# A nanobody against a helix-turn-helix protein

The target is a helix-turn-helix protein from Bacillaceae, or possibly one domain of it.

Target sequence: MNVINISKGQAKTLSTIMALQRQGNVCPSYKELSVITGYNVRNVRKQVSDLVEKGVLIKYQMKLDNGRNAPNAYALSEKLRMAWEDSFKE

Starting nanobody: QVQLQESGGGLVQAGGSLRLSCAASGNTDSILVVGWYRQAPGKERELVAGILADGSTNYADSVKGRFTISRDNAKNTVYLQMNSLKPEDTAVYYCAVLPLSGRINFNKFNYWGQGTQVTVSS

Folding the sequences together gives this model.
Amino acid sequence: MNVINISKGQAKTLSTIMALQRQGNVCPSYKELSVITGYNVRNVRKQVSDLVEKGVLIKYQMKLDNGRNAPNAYALSEKLRMAWEDSFKE
Amino acid sequence: QVQLQESGGGLVQAGGSLRLSCAASGNTDSILVVGWYRQAPGKERELVAGILADGSTNYADSVKGRFTISRDNAKNTVYLQMNSLKPEDTAVYYCAVLPLSGRINFNKFNYWGQGTQVTVSS
């Protein structure tokens, strides 16, 4: 029914984002993700972009108090959560 | 790979409570969903409760209000608190995991525990 295919790198980066959120870090930088996953920053940025495009993640652009860009915040998409909730209706 | 170990089953009188535990080991940071299934004699295995990686929970209608799933991240353990037990809850209870694999299918859990018997006497 609701099958979503993600690459090995996308899965590792997604898993890292979820683990950091459970530890209270909802805004991991690309560099932070790069260090933890072992993928370079360009690969991590593309993996995150692909996960957003596939409807797995939502990315929120964040700003510091001084107006500079902050690391993005992430959440699992409502589409993914709804697919999971639908599995209980069958 | 994820290895699962259930515990906490047993015999209890109707109206009583039990707490099941599912301890996960291995690559536990790659878990998307932990689910509790049960199988009564002569019946198909049914999904009873689940917890998603973001902490959201869901329950089968038959247990809603009586069962609570929770997760202890420090211990990599998921619990099923079962209150107000009825003879109809008698079953083997299985812990199951859906990993963050290359293929996410919420109808196909990949890793299963051995099961723990819950028997509710009248």

Residues are numbered sequentially along each chain, without an antibody numbering scheme. All structures and binding outcomes here are computed predictions, and none has been measured experimentally.

The nanobody's CDR3 runs beside the target's N-terminal strand, with G102 and I104 bonding backbone to backbone with target I6 and I4. In the same loop, L100 rests on target L14 and S15, and F106 on target L80, A83 and W84. Nanobody V33, L52 and N58 also gather around that tryptophan. Nanobody D29 and D54 form salt bridges with target R22 and R81, respectively.

Each mutant is built on the current lead, the best design so far, and compared with it. All mutations are in the nanobody.

## 1. L52→F/T57→S/L100→F/I104→N

This mutant underperforms in silico by a wide margin. It yields no reliable pose, so its contacts are unknown. The original leucines lie against target helices, where phenylalanine may be too bulky, but the loss cannot be assigned to any one mutation.

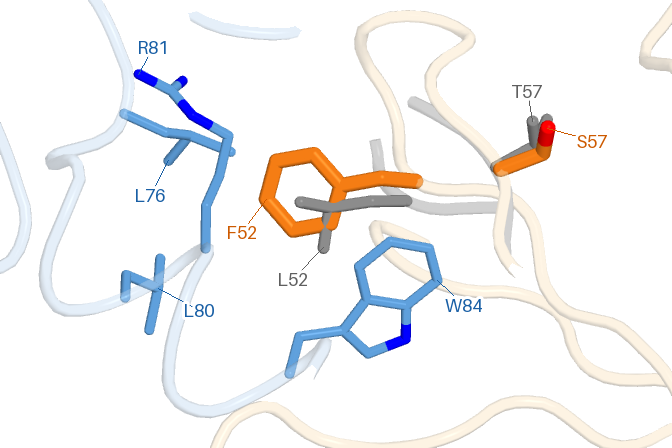
L52→F and T57→S, laid onto the earlier pose near target L76, L80, R81 and W84, with old side chains gray, new ones orange and target residues blue. Here and below, any dashes link polar atoms that lie close in one sampled model; the description keeps to bonds found in a majority of the models.

## 2. F106→R

Computed binding goes down with F106→R. The CDR3 phenylalanine covers target L80, A83 and W84, whereas arginine leaves them for target M1 and S87. That largely nonpolar patch probably suits an aromatic ring better than a charged group.

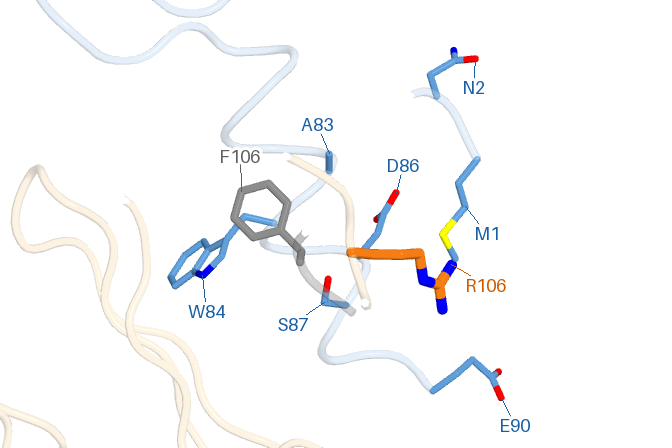
F106→R near target M1, A83, W84 and S87.

## 3. D29→E/G50→K/I51→L/I104→K

Together these mutations bring a large predicted loss, and no dependable pose emerges. One lysine replaces a CDR2 glycine lying close to target W84 and F88, and another enters the CDR3 strand pairing. Either might be hard to accommodate, though neither is tested alone.

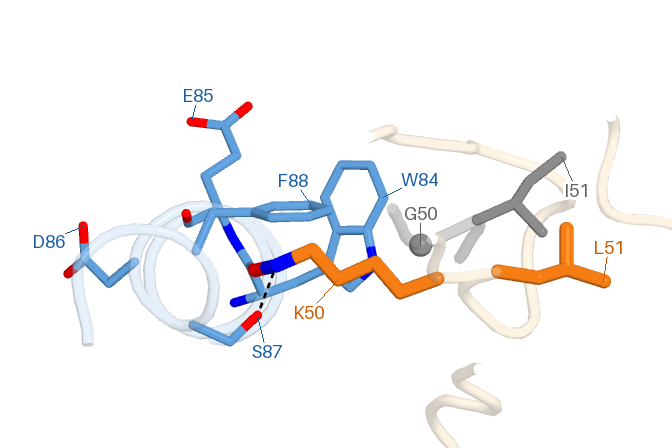
G50→K and I51→L near target W84 and F88.

## 4. V33→W

V33→W leaves predicted affinity about level. The CDR1 tryptophan lies against target W84, as valine does. Nanobody S56 gains contact with that residue while F106 loses it, so the larger ring seems to redistribute packing without improving it.

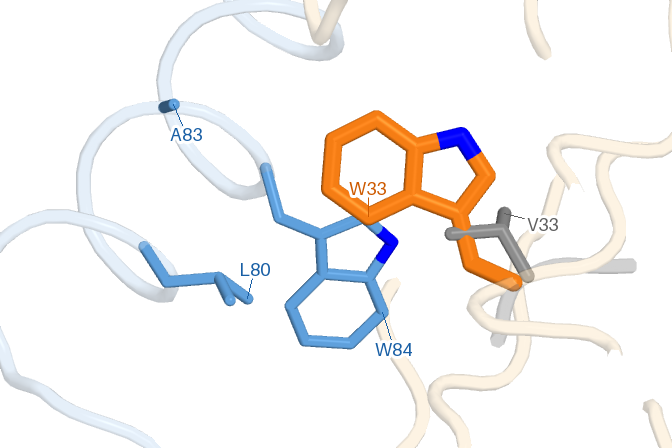
V33→W beside target L80, A83 and W84.

## 5. I104→Y

With I104→Y, predicted affinity falls. The backbone bond to target I4 survives, and the ring adds packing on target I4 and I6. These contacts do not explain the loss, although tyrosine may be an awkward size for this strand position.

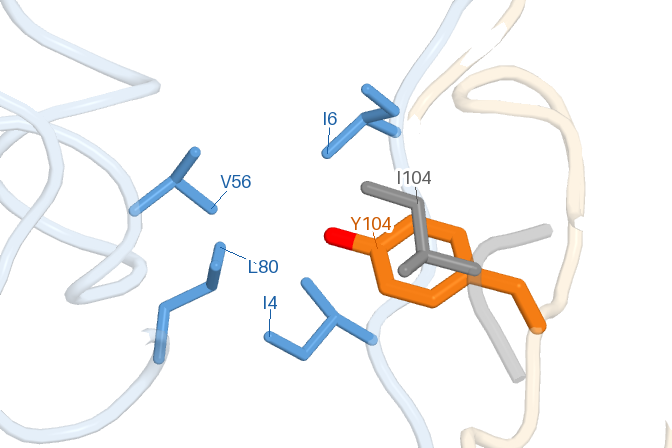
I104→Y beside target I4 and I6.

## 6. I104→S

I104→S also underperforms in silico, again with the backbone bond to target I4 intact. Since a larger and a smaller residue both do worse, isoleucine may offer a useful combination of moderate bulk, nonpolar character and preference for an extended backbone.

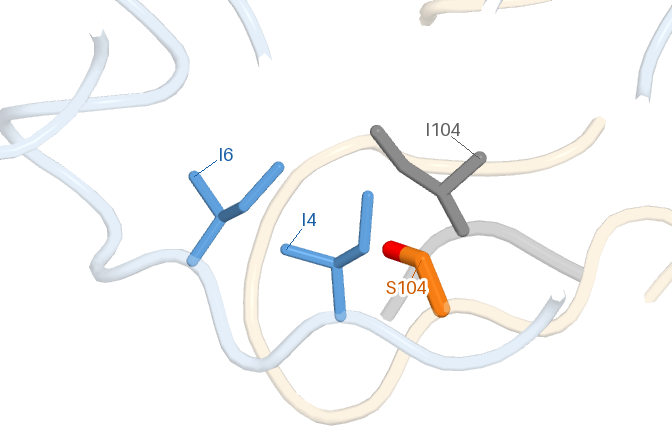
I104→S beside target I4 and I6.

## 7. N105→H

Computed binding holds steady with N105→H. Both side chains lie against target V3, suggesting that this CDR3 position accepts some variation among polar residues.

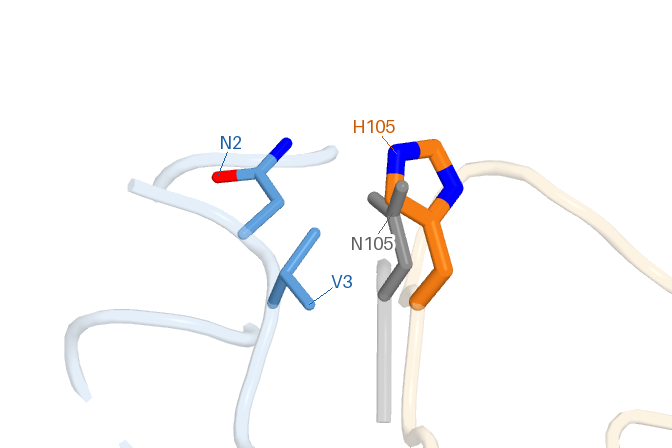
N105→H near target N2 and V3.

## 8. D29→W

D29→W makes little predicted difference. Aspartate offers a salt bridge to target R22 and a backbone hydrogen bond to target S15. Tryptophan instead packs on that serine and bonds through its backbone to the arginine. The salt bridge appears replaceable, and the starting design remains the current lead.

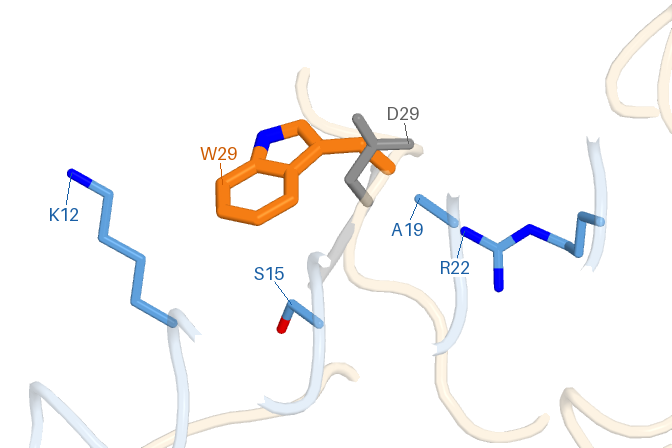
D29→W near target S15, A19 and R22.

## 9. G102→E

G102→E outperforms in silico and becomes the current lead. Glutamate keeps the backbone bond to target I6 and adds packing against target K8. An acidic side chain plausibly suits that lysine, though no salt bridge is modelled, and replacing glycine may stiffen CDR3. In CDR1, T28 and D29 gain backbone hydrogen bonds to target R22, and D29 now rests on target A19.

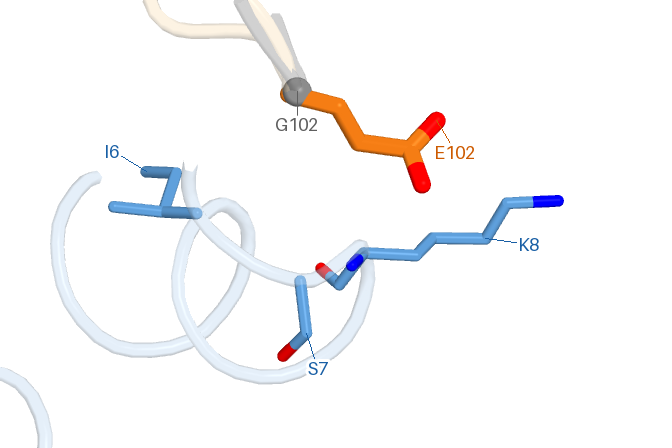
G102→E beside target I6, S7 and K8.

## 10. A53→V

A predicted loss follows A53→V. The CDR2 valine keeps alanine's contact with target M18 and also reaches target L76, while nanobody D29 regains its salt bridge. Nothing in these contacts accounts for the decline.

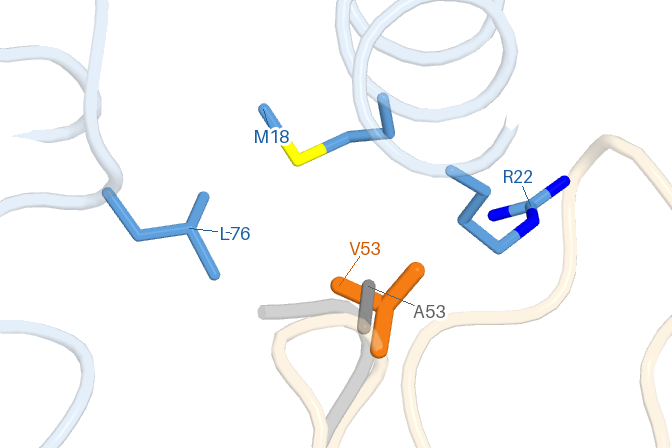
A53→V near target M18, R22 and L76.

## 11. D29→S/Y59→F/F106→L/N107→T

Predicted affinity falls sharply for this combination. Serine keeps the backbone bond to target R22 but gives up packing on target A19, and nanobody L52 loses contact with target R81. Leucine covers the same patch as F106, perhaps less fully, while positions 59 and 107 remain peripheral. The individual contributions cannot be separated.

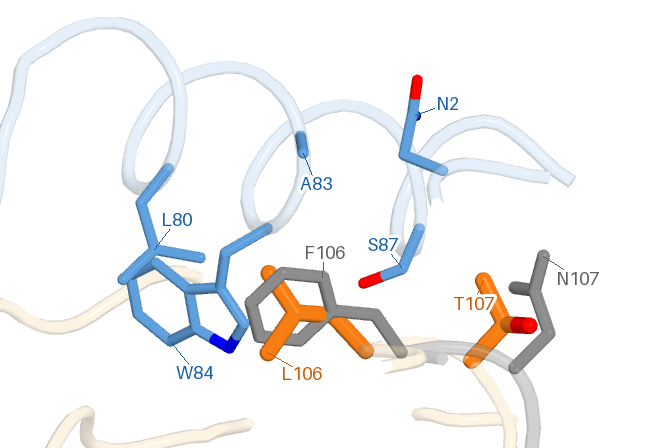
F106→L and N107→T near target L80, A83, W84 and S87.

## 12. T28→I

T28→I sends computed binding down. Threonine's backbone hydrogen-bonds to target R22, whereas isoleucine only grazes that residue. The nonpolar side chain may shift CDR1 or suit its surroundings poorly, so the lost bond could be a symptom rather than the cause.

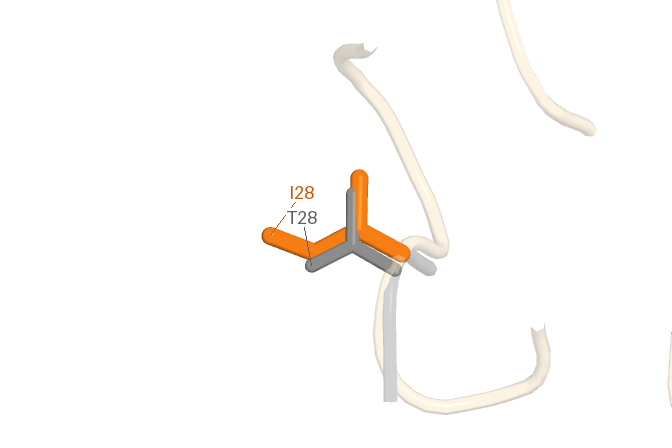
T28→I, with no target residue close enough to be drawn.

## 13. V34→T/S101→T/K108→D/F109→Y

This set delivers a large predicted gain and is carried forward as the current lead. Positions 34 and 108 have no consistent target contact before or after, and position 101 still only skims target I6 and A11. Y109 now brushes target W84, and nanobody S56 settles against target R81. Such small changes hardly explain the gain. Loop shape or overall charge may contribute, but no single mutation can be credited.

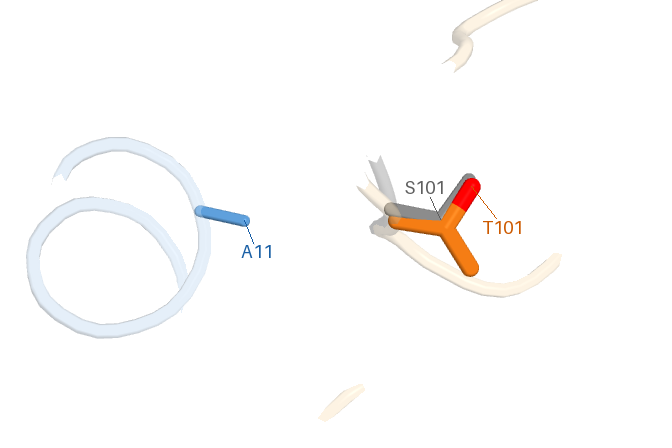
S101→T near target A11.

## 14. L100→I

Computed binding goes up with L100→I, which joins the current lead. Leucine packs on target A11 and L14, and isoleucine extends the contact to target S15. Nanobody Y109 also gains a hydrogen bond to target W84. Branching closer to the backbone may fit this helix face better while keeping the side chain nonpolar.

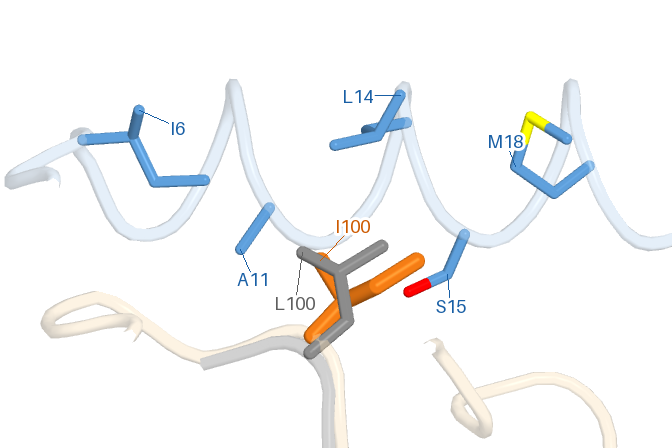
L100→I near target A11, L14 and S15.

## 15. T57→Y

Predicted affinity is essentially unchanged by T57→Y. Threonine grazes target W84, and tyrosine grazes both it and target E85, so the CDR2 ring finds little to pack on. Nanobody T28 loses its backbone bond to target R22, which suggests that bond is dispensable.

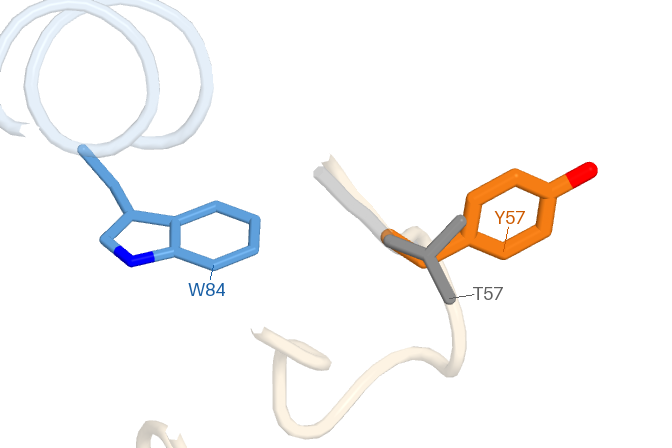
T57→Y near target W84.

## 16. S56→R

S56→R performs on a par with the current lead in silico. Arginine keeps serine's packing on target R81 but brings two positive charges together. Solvent screening may soften the repulsion at this CDR2 position.

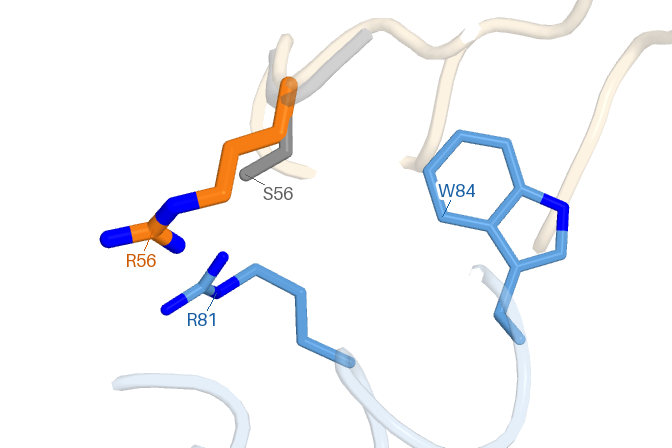
S56→R near target R81 and W84.

## 17. A53→V/S56→G/T101→S/N110→D

These mutations produce neither a clear predicted gain nor a loss. Valine still meets target M18, glycine loosens the contact with target R81, and positions 101 and 110 have little or no target contact. Target R22 trades its contacts with nanobody N73 and the T28 and D29 backbones for a D29 salt bridge. A53→V is unfavorable alone, so its cost may be offset here or depend on the background.

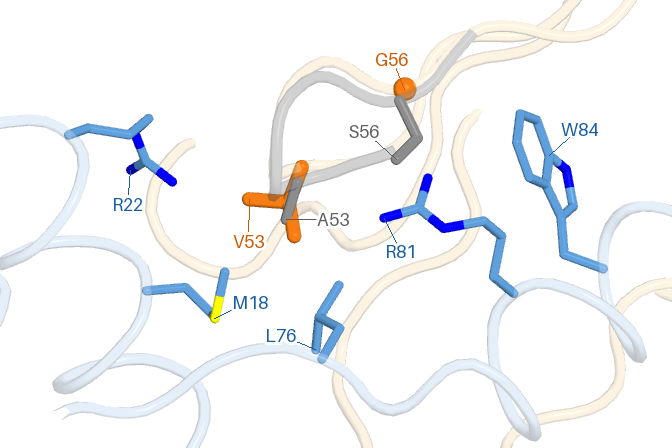
A53→V and S56→G near target M18, L76, R81 and W84.

## What the predictions favor

The best design is mutant 14, which carries V34→T/L100→I/S101→T/G102→E/K108→D/F109→Y and far outperforms the start in silico, with a confidently modelled interface.

Final nanobody: QVQLQESGGGLVQAGGSLRLSCAASGNTDSILVTGWYRQAPGKERELVAGILADGSTNYADSVKGRFTISRDNAKNTVYLQMNSLKPEDTAVYYCAVLPITERINFNDYNYWGQGTQVTVSS

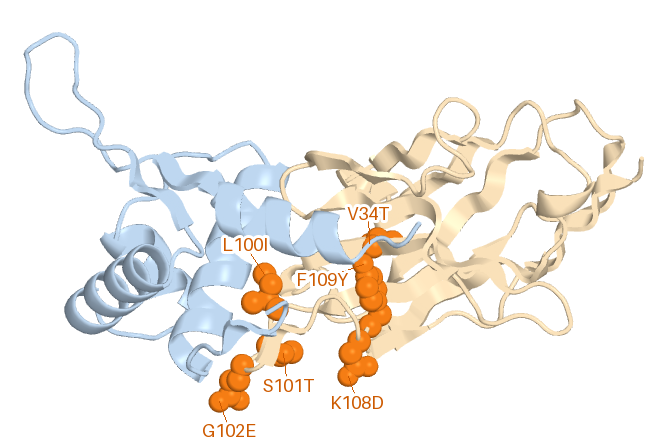
The final complex, with the target pale blue, the nanobody pale orange and side chains that differ from the start as orange spheres.

The predictions favor a CDR3 that pairs with the target's N-terminal strand through the backbones of nanobody positions 102, 104 and 106. Glutamate is preferred to glycine at 102, beside target K8. Isoleucine is favored at 104, and at 100 against target A11, L14 and S15.

Target W84 is the other focus, surrounded by nanobody V33, L52, N58 and F106 and hydrogen-bonded to Y109. The models support keeping phenylalanine at 106, alanine at 53 and threonine at 28. T34, T101, D108 and Y109 are supported as a group, while nanobody positions 29, 33, 56, 57 and 105 tolerate the single mutations tried.

The changes to avoid are arginine at 106, tyrosine or serine at 104, isoleucine at 28, valine alone at 53, and the combinations in mutants 1, 3 and 11. On this target, extra contacts from a larger side chain do not reliably raise predicted affinity.